# Mutating a minibinder against an organic solvent tolerance-like protein

The target is an organic solvent tolerance-like N-terminal domain-containing protein from Rhodobacterales.

Target sequence: MIRAFAFLSLLALCQAAAAQTNLNLGSIDADPSLPVEVTAESLSVDQQTGEARFSGNVVIGQGDLRLAAAEVIVVYSEASGEIARLRASGGVTFVTPTEAAEAQAADYDLTAGTLTLTGEVLLTQGANALSANRMVVNLTTGTAQLDGQVRTVLAPQGTP

Starting binder: SSMTLKELAERFVKEVKENPDSNKFKAFLMPKKDAKEFISLLKELGYDFNKNPNFFFFGDLFDDDDGDLYPFKFVFPSGKHRIELQ

In silico complex, binder last:
Amino acid sequence: MIRAFAFLSLLALCQAAAAQTNLNLGSIDADPSLPVEVTAESLSVDQQTGEARFSGNVVIGQGDLRLAAAEVIVVYSEASGEIARLRASGGVTFVTPTEAAEAQAADYDLTAGTLTLTGEVLLTQGANALSANRMVVNLTTGTAQLDGQVRTVLAPQGTP
Amino acid sequence: SSMTLKELAERFVKEVKENPDSNKFKAFLMPKKDAKEFISLLKELGYDFNKNPNFFFFGDLFDDDDGDLYPFKFVFPSGKHRIELQ
């Protein structure tokens, strides 16, 4: 009986690790229908692809949402010819009134209203911090999903 | 807090007046209807598109039926349209 209980406890620990890949972080205050504003020090346009590249202290704003990066590329849909994505790289900082995140890169899918952060993602909300390999923010619902080596950082309890 | 198109236009024109030597590039991405209203607001506030060429609209701003309101045209991949800077 004691050995069977210990085996069940080990299996439960393995399953708990898998459950942390789908964290709902509550409501992110964003509105994907608002105008997107891009500010940069430089702009270049690829004559063959029509692809626009913003570089030098690039800032994307949408309502209260701010994203800073070294470079942002405007990517078009080949099927529709409309702007499909904004791709940010060179170190990314994402900020709302209630959350902040850091990552190596971000991809804003304008059609889906989703923002995907990748590369050593660190999300902070108040005193809590979460790290992951990837975070997907649904700007329509205001929710975030983290996956890939998800770790939570909580203040130790009972130890002054 | 969210900002109306009028408030955004007023902030932008104020920023331009306060920073006349700025050579930073700025682009706005918005639906075509909002872009037409925003451009009209900028003109009412006295913004001169000929004096500041670093202002761009992307995406839904260009339409074959209504291409005369914007400072730039863009060439899509496949060569049907071309980005032409003033």

All structures and binding effects here are computed predictions, not laboratory measurements.

## Step 1: L29I, P71R, K73L

L29, in the binder's first strand, pairs backbones with target V36 and packs against target V36, I83 and L86. Binder P71 and K73, in the third strand, make no steady target contact.

The variant is predicted to bind more tightly and becomes the best design so far. The pose shifts, I29 keeps the old contacts, and L73 grazes a hydrophobic patch. R71 rests against target L110 and hydrogen-bonds to its backbone, a plausible new anchor, though no mutation is tested alone.

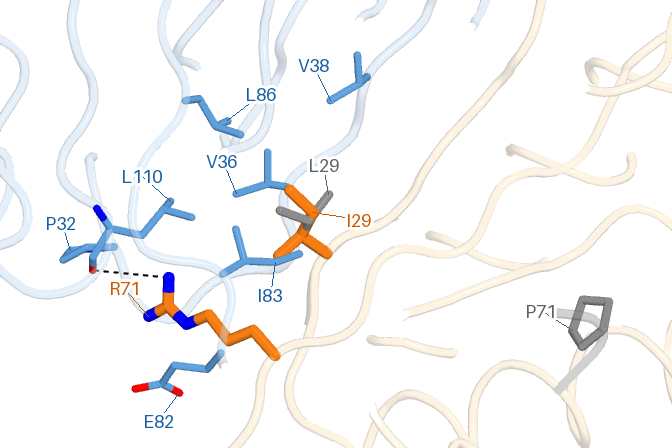
L29I and P71R near target V36, I83, L86 and L110, with old side chains gray, new ones orange and target residues blue. The close-ups each come from a single predicted structure, whose polar contacts are dashed; only those that persist from model to model count as bonds in the text.

## Step 2: M3I, L8K, F28L

Binder M3, in a loop, has no steady partner. L8, in the first helix, touches target P35, and first-strand F28 lies against target E37.

Computed binding goes down sharply, and the mutations are dropped. No reliable pose emerges, so lost nonpolar packing at binder position 8 or 28 is only a guess at the cause.

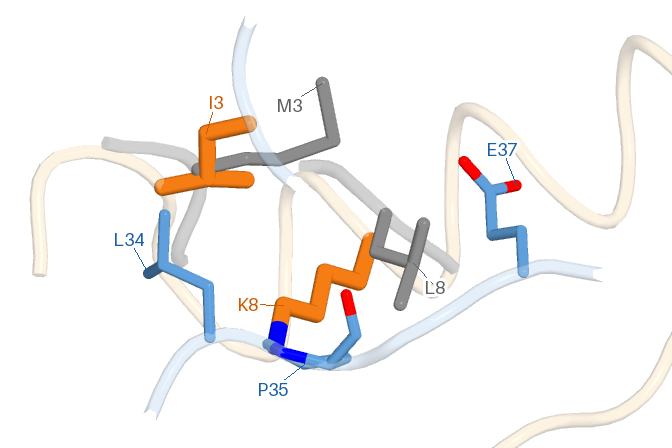
L8K and M3I overlaid on the earlier pose, with target L34, P35 and E37.

## Step 3: L8R, F58I, R71W

Binder L8 touches target P35, second-strand F58 meets target Y76, and R71 holds target L110.

The modelled interaction gets much weaker, and the variant is discarded. Its placement is uncertain. Charge at position 8 may suit the target's proline poorly, and tryptophan may fail to reproduce arginine's hydrogen bond.

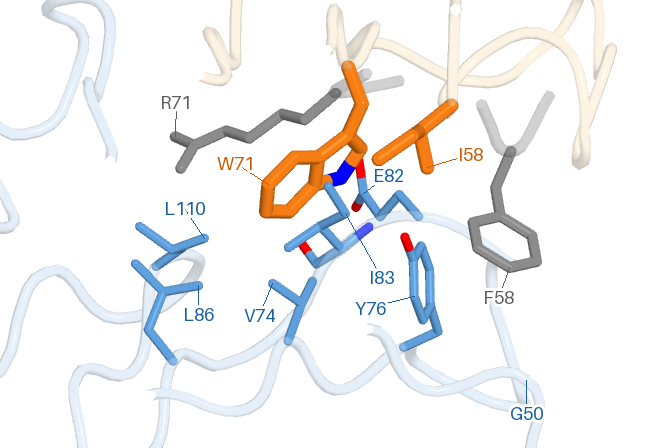
R71W and F58I overlaid on the earlier pose, with target Y76, I83 and L110.

## Step 4: F28R, L85S, Q86Y

Binder F28 lies against target E37. In the fourth strand, L85 brushes target V45 and Q47, and Q86 touches target S44.

This variant is predicted to bind far more weakly and is set aside. Arginine might seem a natural partner for target E37, but the binder finds no dependable position, so contacts cannot explain the loss.

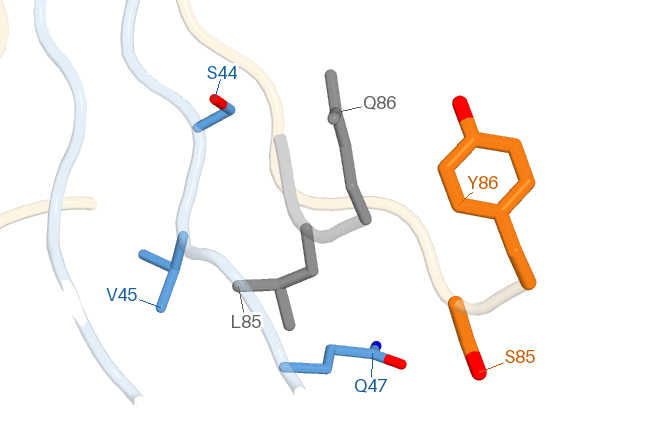
Q86Y and L85S overlaid on the earlier pose, with target S44, V45 and Q47.

## Step 5: F25P, F28R, R71A, Q86V

First-strand F25 pairs backbones with target A40 and touches target E41, S42 and L43. Binder F28, R71 and Q86 contact target E37, L110 and S44, respectively.

Computed binding falls steeply, and nothing is kept. The pose is unresolved. Proline lacks an amide hydrogen and could disrupt strand pairing, although the other mutations may contribute.

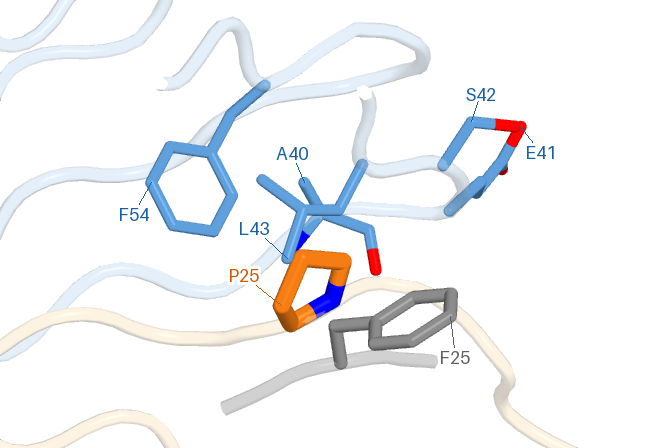
F25P overlaid on the earlier pose, with target A40, S42 and L43.

## Step 6: F25I, L69D, V75A, L85I

Binder F25 sits along target A40 to L43, and third-strand V75 also touches target L43. Loop residue L69 grazes target E82, while L85 brushes target V45 and Q47.

The modelled interaction gets stronger, and all four mutations carry forward. I25 retains the backbone pairing, I85 settles against target Q47, and D69 and A75 make only faint contact. Binder R71 gains a salt bridge with target E82 and a hydrogen bond to the backbone of target I83. These bonds, or isoleucine's preference for strands, may explain the gain.

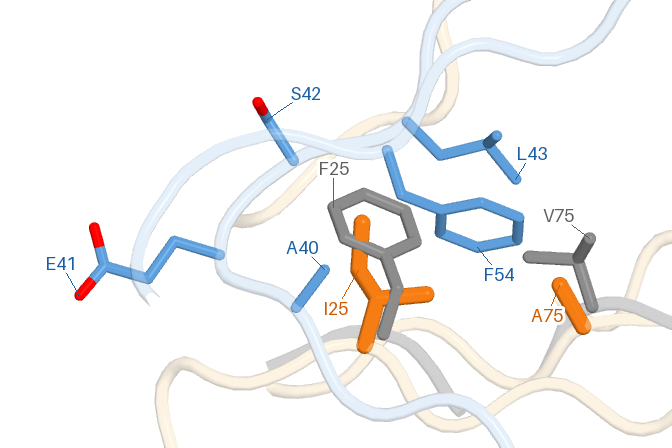
F25I and V75A near target A40, S42 and L43.

## Step 7: L8A, I29M, F58V, D69A

Binder L8 touches target P35, and I29 sits among target V36, I83 and L86. F58 now meets target V45, and D69 grazes target E82.

Predicted binding is much weaker, so the step 6 design stays. M29 additionally reaches target V38 and A69 touches target E82, but A8 and V58 lose steady contact, and R71 loses both new bonds. The losses presumably outweigh the added packing.

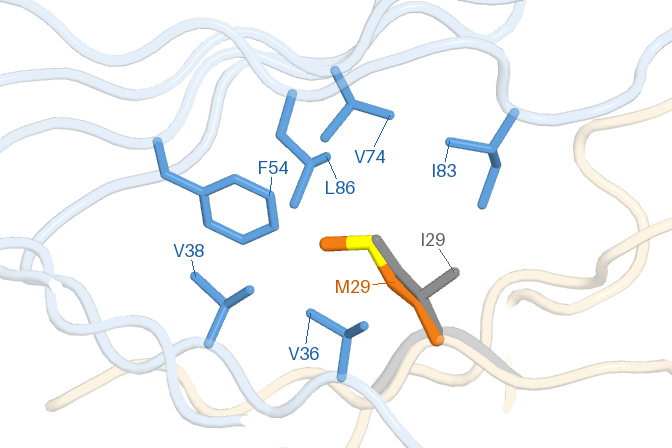
I29M among target V36, V38, I83 and L86.

## Step 8: I25H, F28R, E84M

Binder I25 lies against target S42 and L43, and F28 against target E37. Fourth-strand E84 pairs backbones with target L43 and V45 and touches target S44.

Computed binding goes far down, and the variant is dropped. There is no trustworthy pose to interpret. Every variant carrying F28R has fared this way, which makes it a suspect without isolating it.

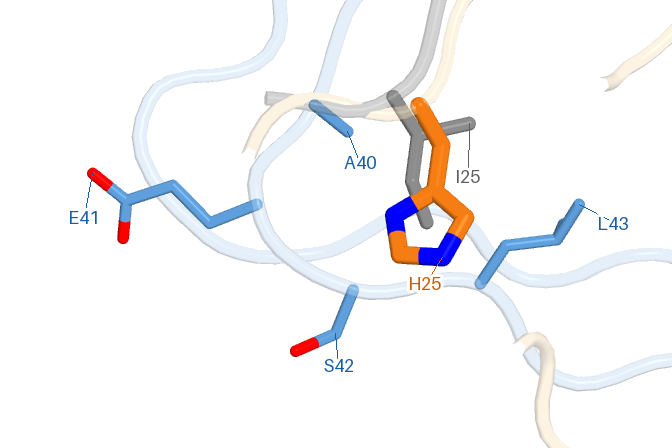
I25H with target A40, E41, S42 and L43.

## Step 9: K24V, I29V, R71K

Binder loop residue K24 touches target T39 and forms a salt bridge with target E41. I29 contacts target V36, I83 and L86, while R71 bonds to target E82, I83 and L110.

The modelled interaction gets weaker, and the mutations are left behind. V24 loses the salt bridge, V29 no longer reaches target L86, and K71 makes only glancing contacts. Valine may be too short, and lysine probably cannot replace arginine's spread of hydrogen-bond donors.

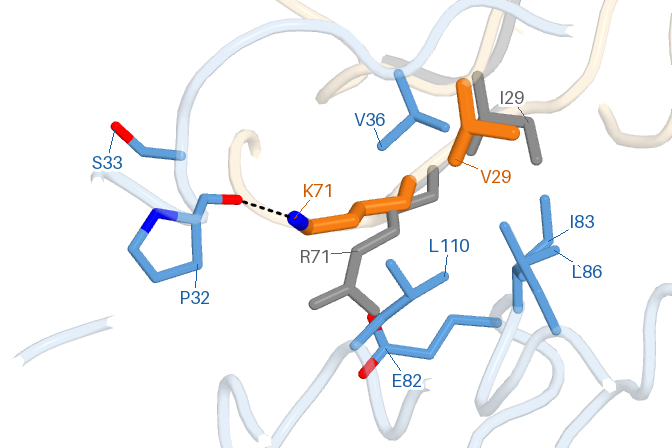
I29V and R71K near target V36, E82, I83, L86 and L110.

## Step 10: D21N, K24T, Y70E

All three sit in binder loops. D21 has no steady partner, K24 contacts target T39 and E41, and Y70 leans on target E82.

Computed binding is essentially unchanged, so the best design so far stands. N21 stays free, T24 skims target A40, and E70 brings a like charge beside target E82. The salt bridges from binder positions 24 and 71 both vanish, suggesting that neither is essential.

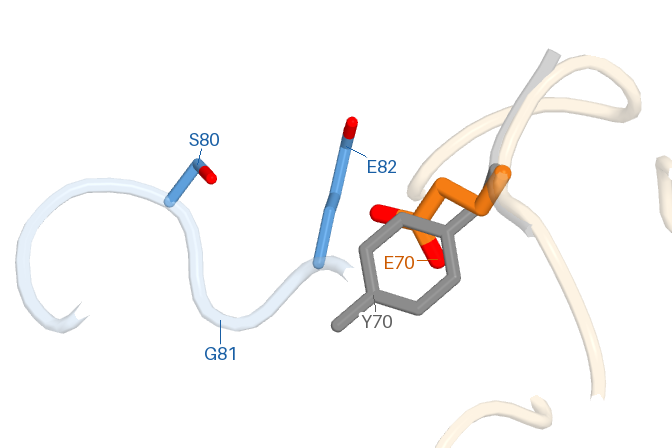
Y70E near target S80, G81 and E82.

## Step 11: K24R, I25Q, F28M, I29L

Binder K24 contacts target T39 and E41, and I25 meets target S42 and L43. F28 touches target E37, and I29 target V36, I83 and L86.

The variant is predicted to bind more weakly and is not kept. R24 adds hydrogen bonds to target T39 and N57, and Q25 and M28 preserve the old contacts. However, L29 misses target L86, and R71 loses its salt bridge and its bond to target I83. Leucine reached target L86 in the starting design, so its fit probably depends on context.

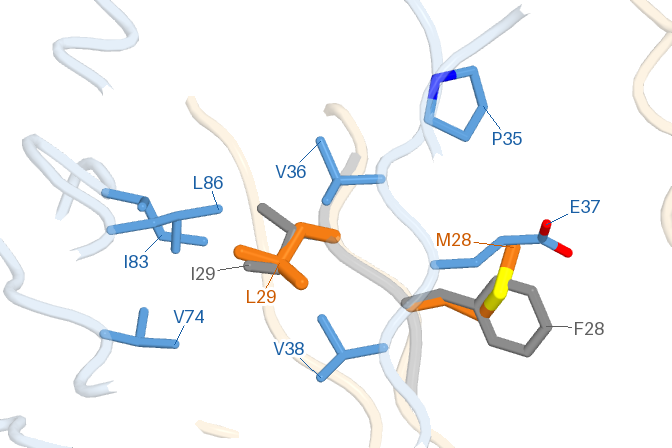
I29L and F28M near target V36, E37, I83 and L86.

## Step 12: S2T, F58A, Q86A

Binder loop residue S2 hydrogen-bonds to target D29 and touches target L34, while F58 meets target V45. Q86 hydrogen-bonds to target S44 and pairs backbones with target V45 and Q47.

The modelled interaction stays about the same, and the step 6 design remains. T2 keeps only its packing, A58 brushes target Y76, and A86 keeps only its backbone pairing. The large side chains at 58 and 86 therefore seem dispensable here.

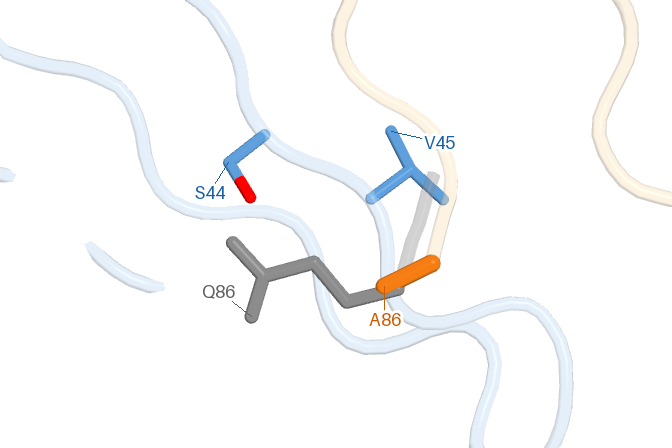
Q86A beside target S44 and V45.

## Step 13: A27L, F28Y, Y70F

First-strand A27 pairs backbones with target V38 and touches target F54. Binder F28 and Y70 rest on target E37 and E82, respectively.

Computed binding goes down, and the variant is discarded. L27 adds packing against target V38 and Y28 hydrogen-bonds to target E37, but F70 makes only light contact and R71 loses its bond to target I83. Extra bulk at 27 may unsettle the neighboring contacts.

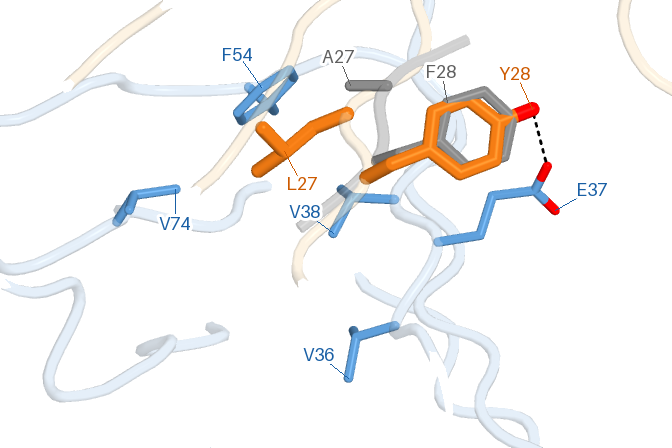
A27L and F28Y near target E37, V38 and F54.

## Step 14: P31S, S78F, Q86N

First-strand P31 and loop residue S78 have no steady target partners. Binder Q86 bonds to target S44, V45 and Q47.

The design is predicted to bind more tightly, and these mutations are kept. N86 preserves the bonds, S31 and F78 stay clear of the target, and binder K26 gains a hydrogen bond to target T39. The mutated residues' contacts do not explain the gain.

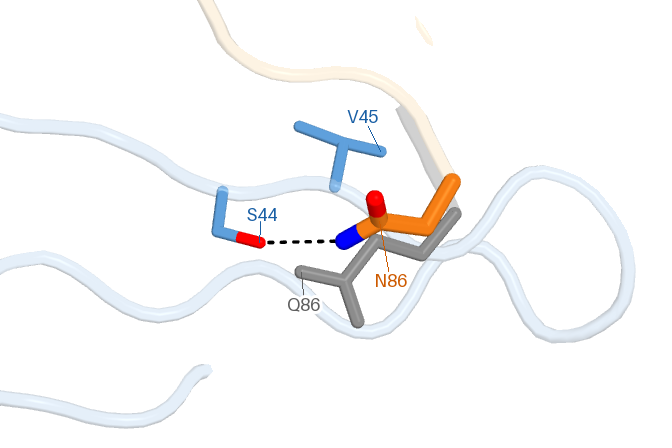
Q86N beside target S44 and V45.

## Step 15: K24I, L42M, R82K

In the best design so far, K24 touches target T39. Binder L42, in the second helix, and loop residue R82 lack steady target contacts.

Computed binding goes up, and all three are retained. I24 only skims target T39 and A40, while M42 and K82 remain off the interface. Binder K26 trades its hydrogen bond to target T39 for packing, and Y70 gains one to the backbone of target E82, so the benefit may be indirect.

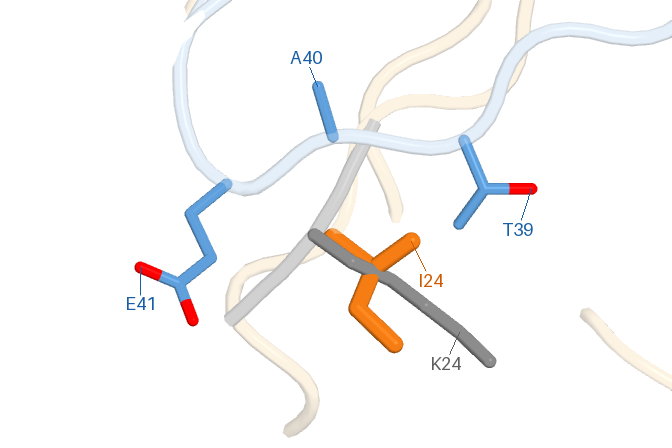
K24I near target T39, A40 and E41.

## What this target wants from a binder

The best design overall combines steps 1, 6, 14 and 15. It has a confidently modelled interface and is predicted to bind far more tightly than the start.

Final binder: SSMTLKELAERFVKEVKENPDSNIIKAFIMSKKDAKEFISLMKELGYDFNKNPNFFFFGDLFDDDDGDDYRFLFAFPFGKHKIEIN

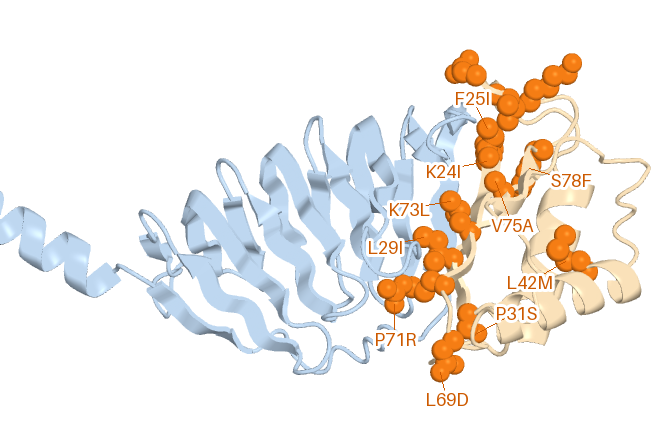
The final complex, with the target pale blue, the binder pale orange and side chains that differ from the start as orange spheres.

The predictions favor strand pairing: binder positions 25, 27 and 29 with target A40, V38 and V36, and positions 84 and 86 along target L43 to Q47.

Side-chain preferences are inferred, since mutations always come in groups. On the binder, the predictions favor isoleucine at 25, 29 and 85, a small alanine at 27, leucine at 8 against target P35, and phenylalanine at 28 against target E37, which also forms salt bridges with binder R11 and K26. They favor arginine at 71, reaching target L110 and the backbone of target I83. Binder positions 24, 58 and 86 appear more forgiving.

They disfavor variants that replace binder L8, F28 or R71, put proline in the paired first strand, or lose the contact between position 29 and target L86.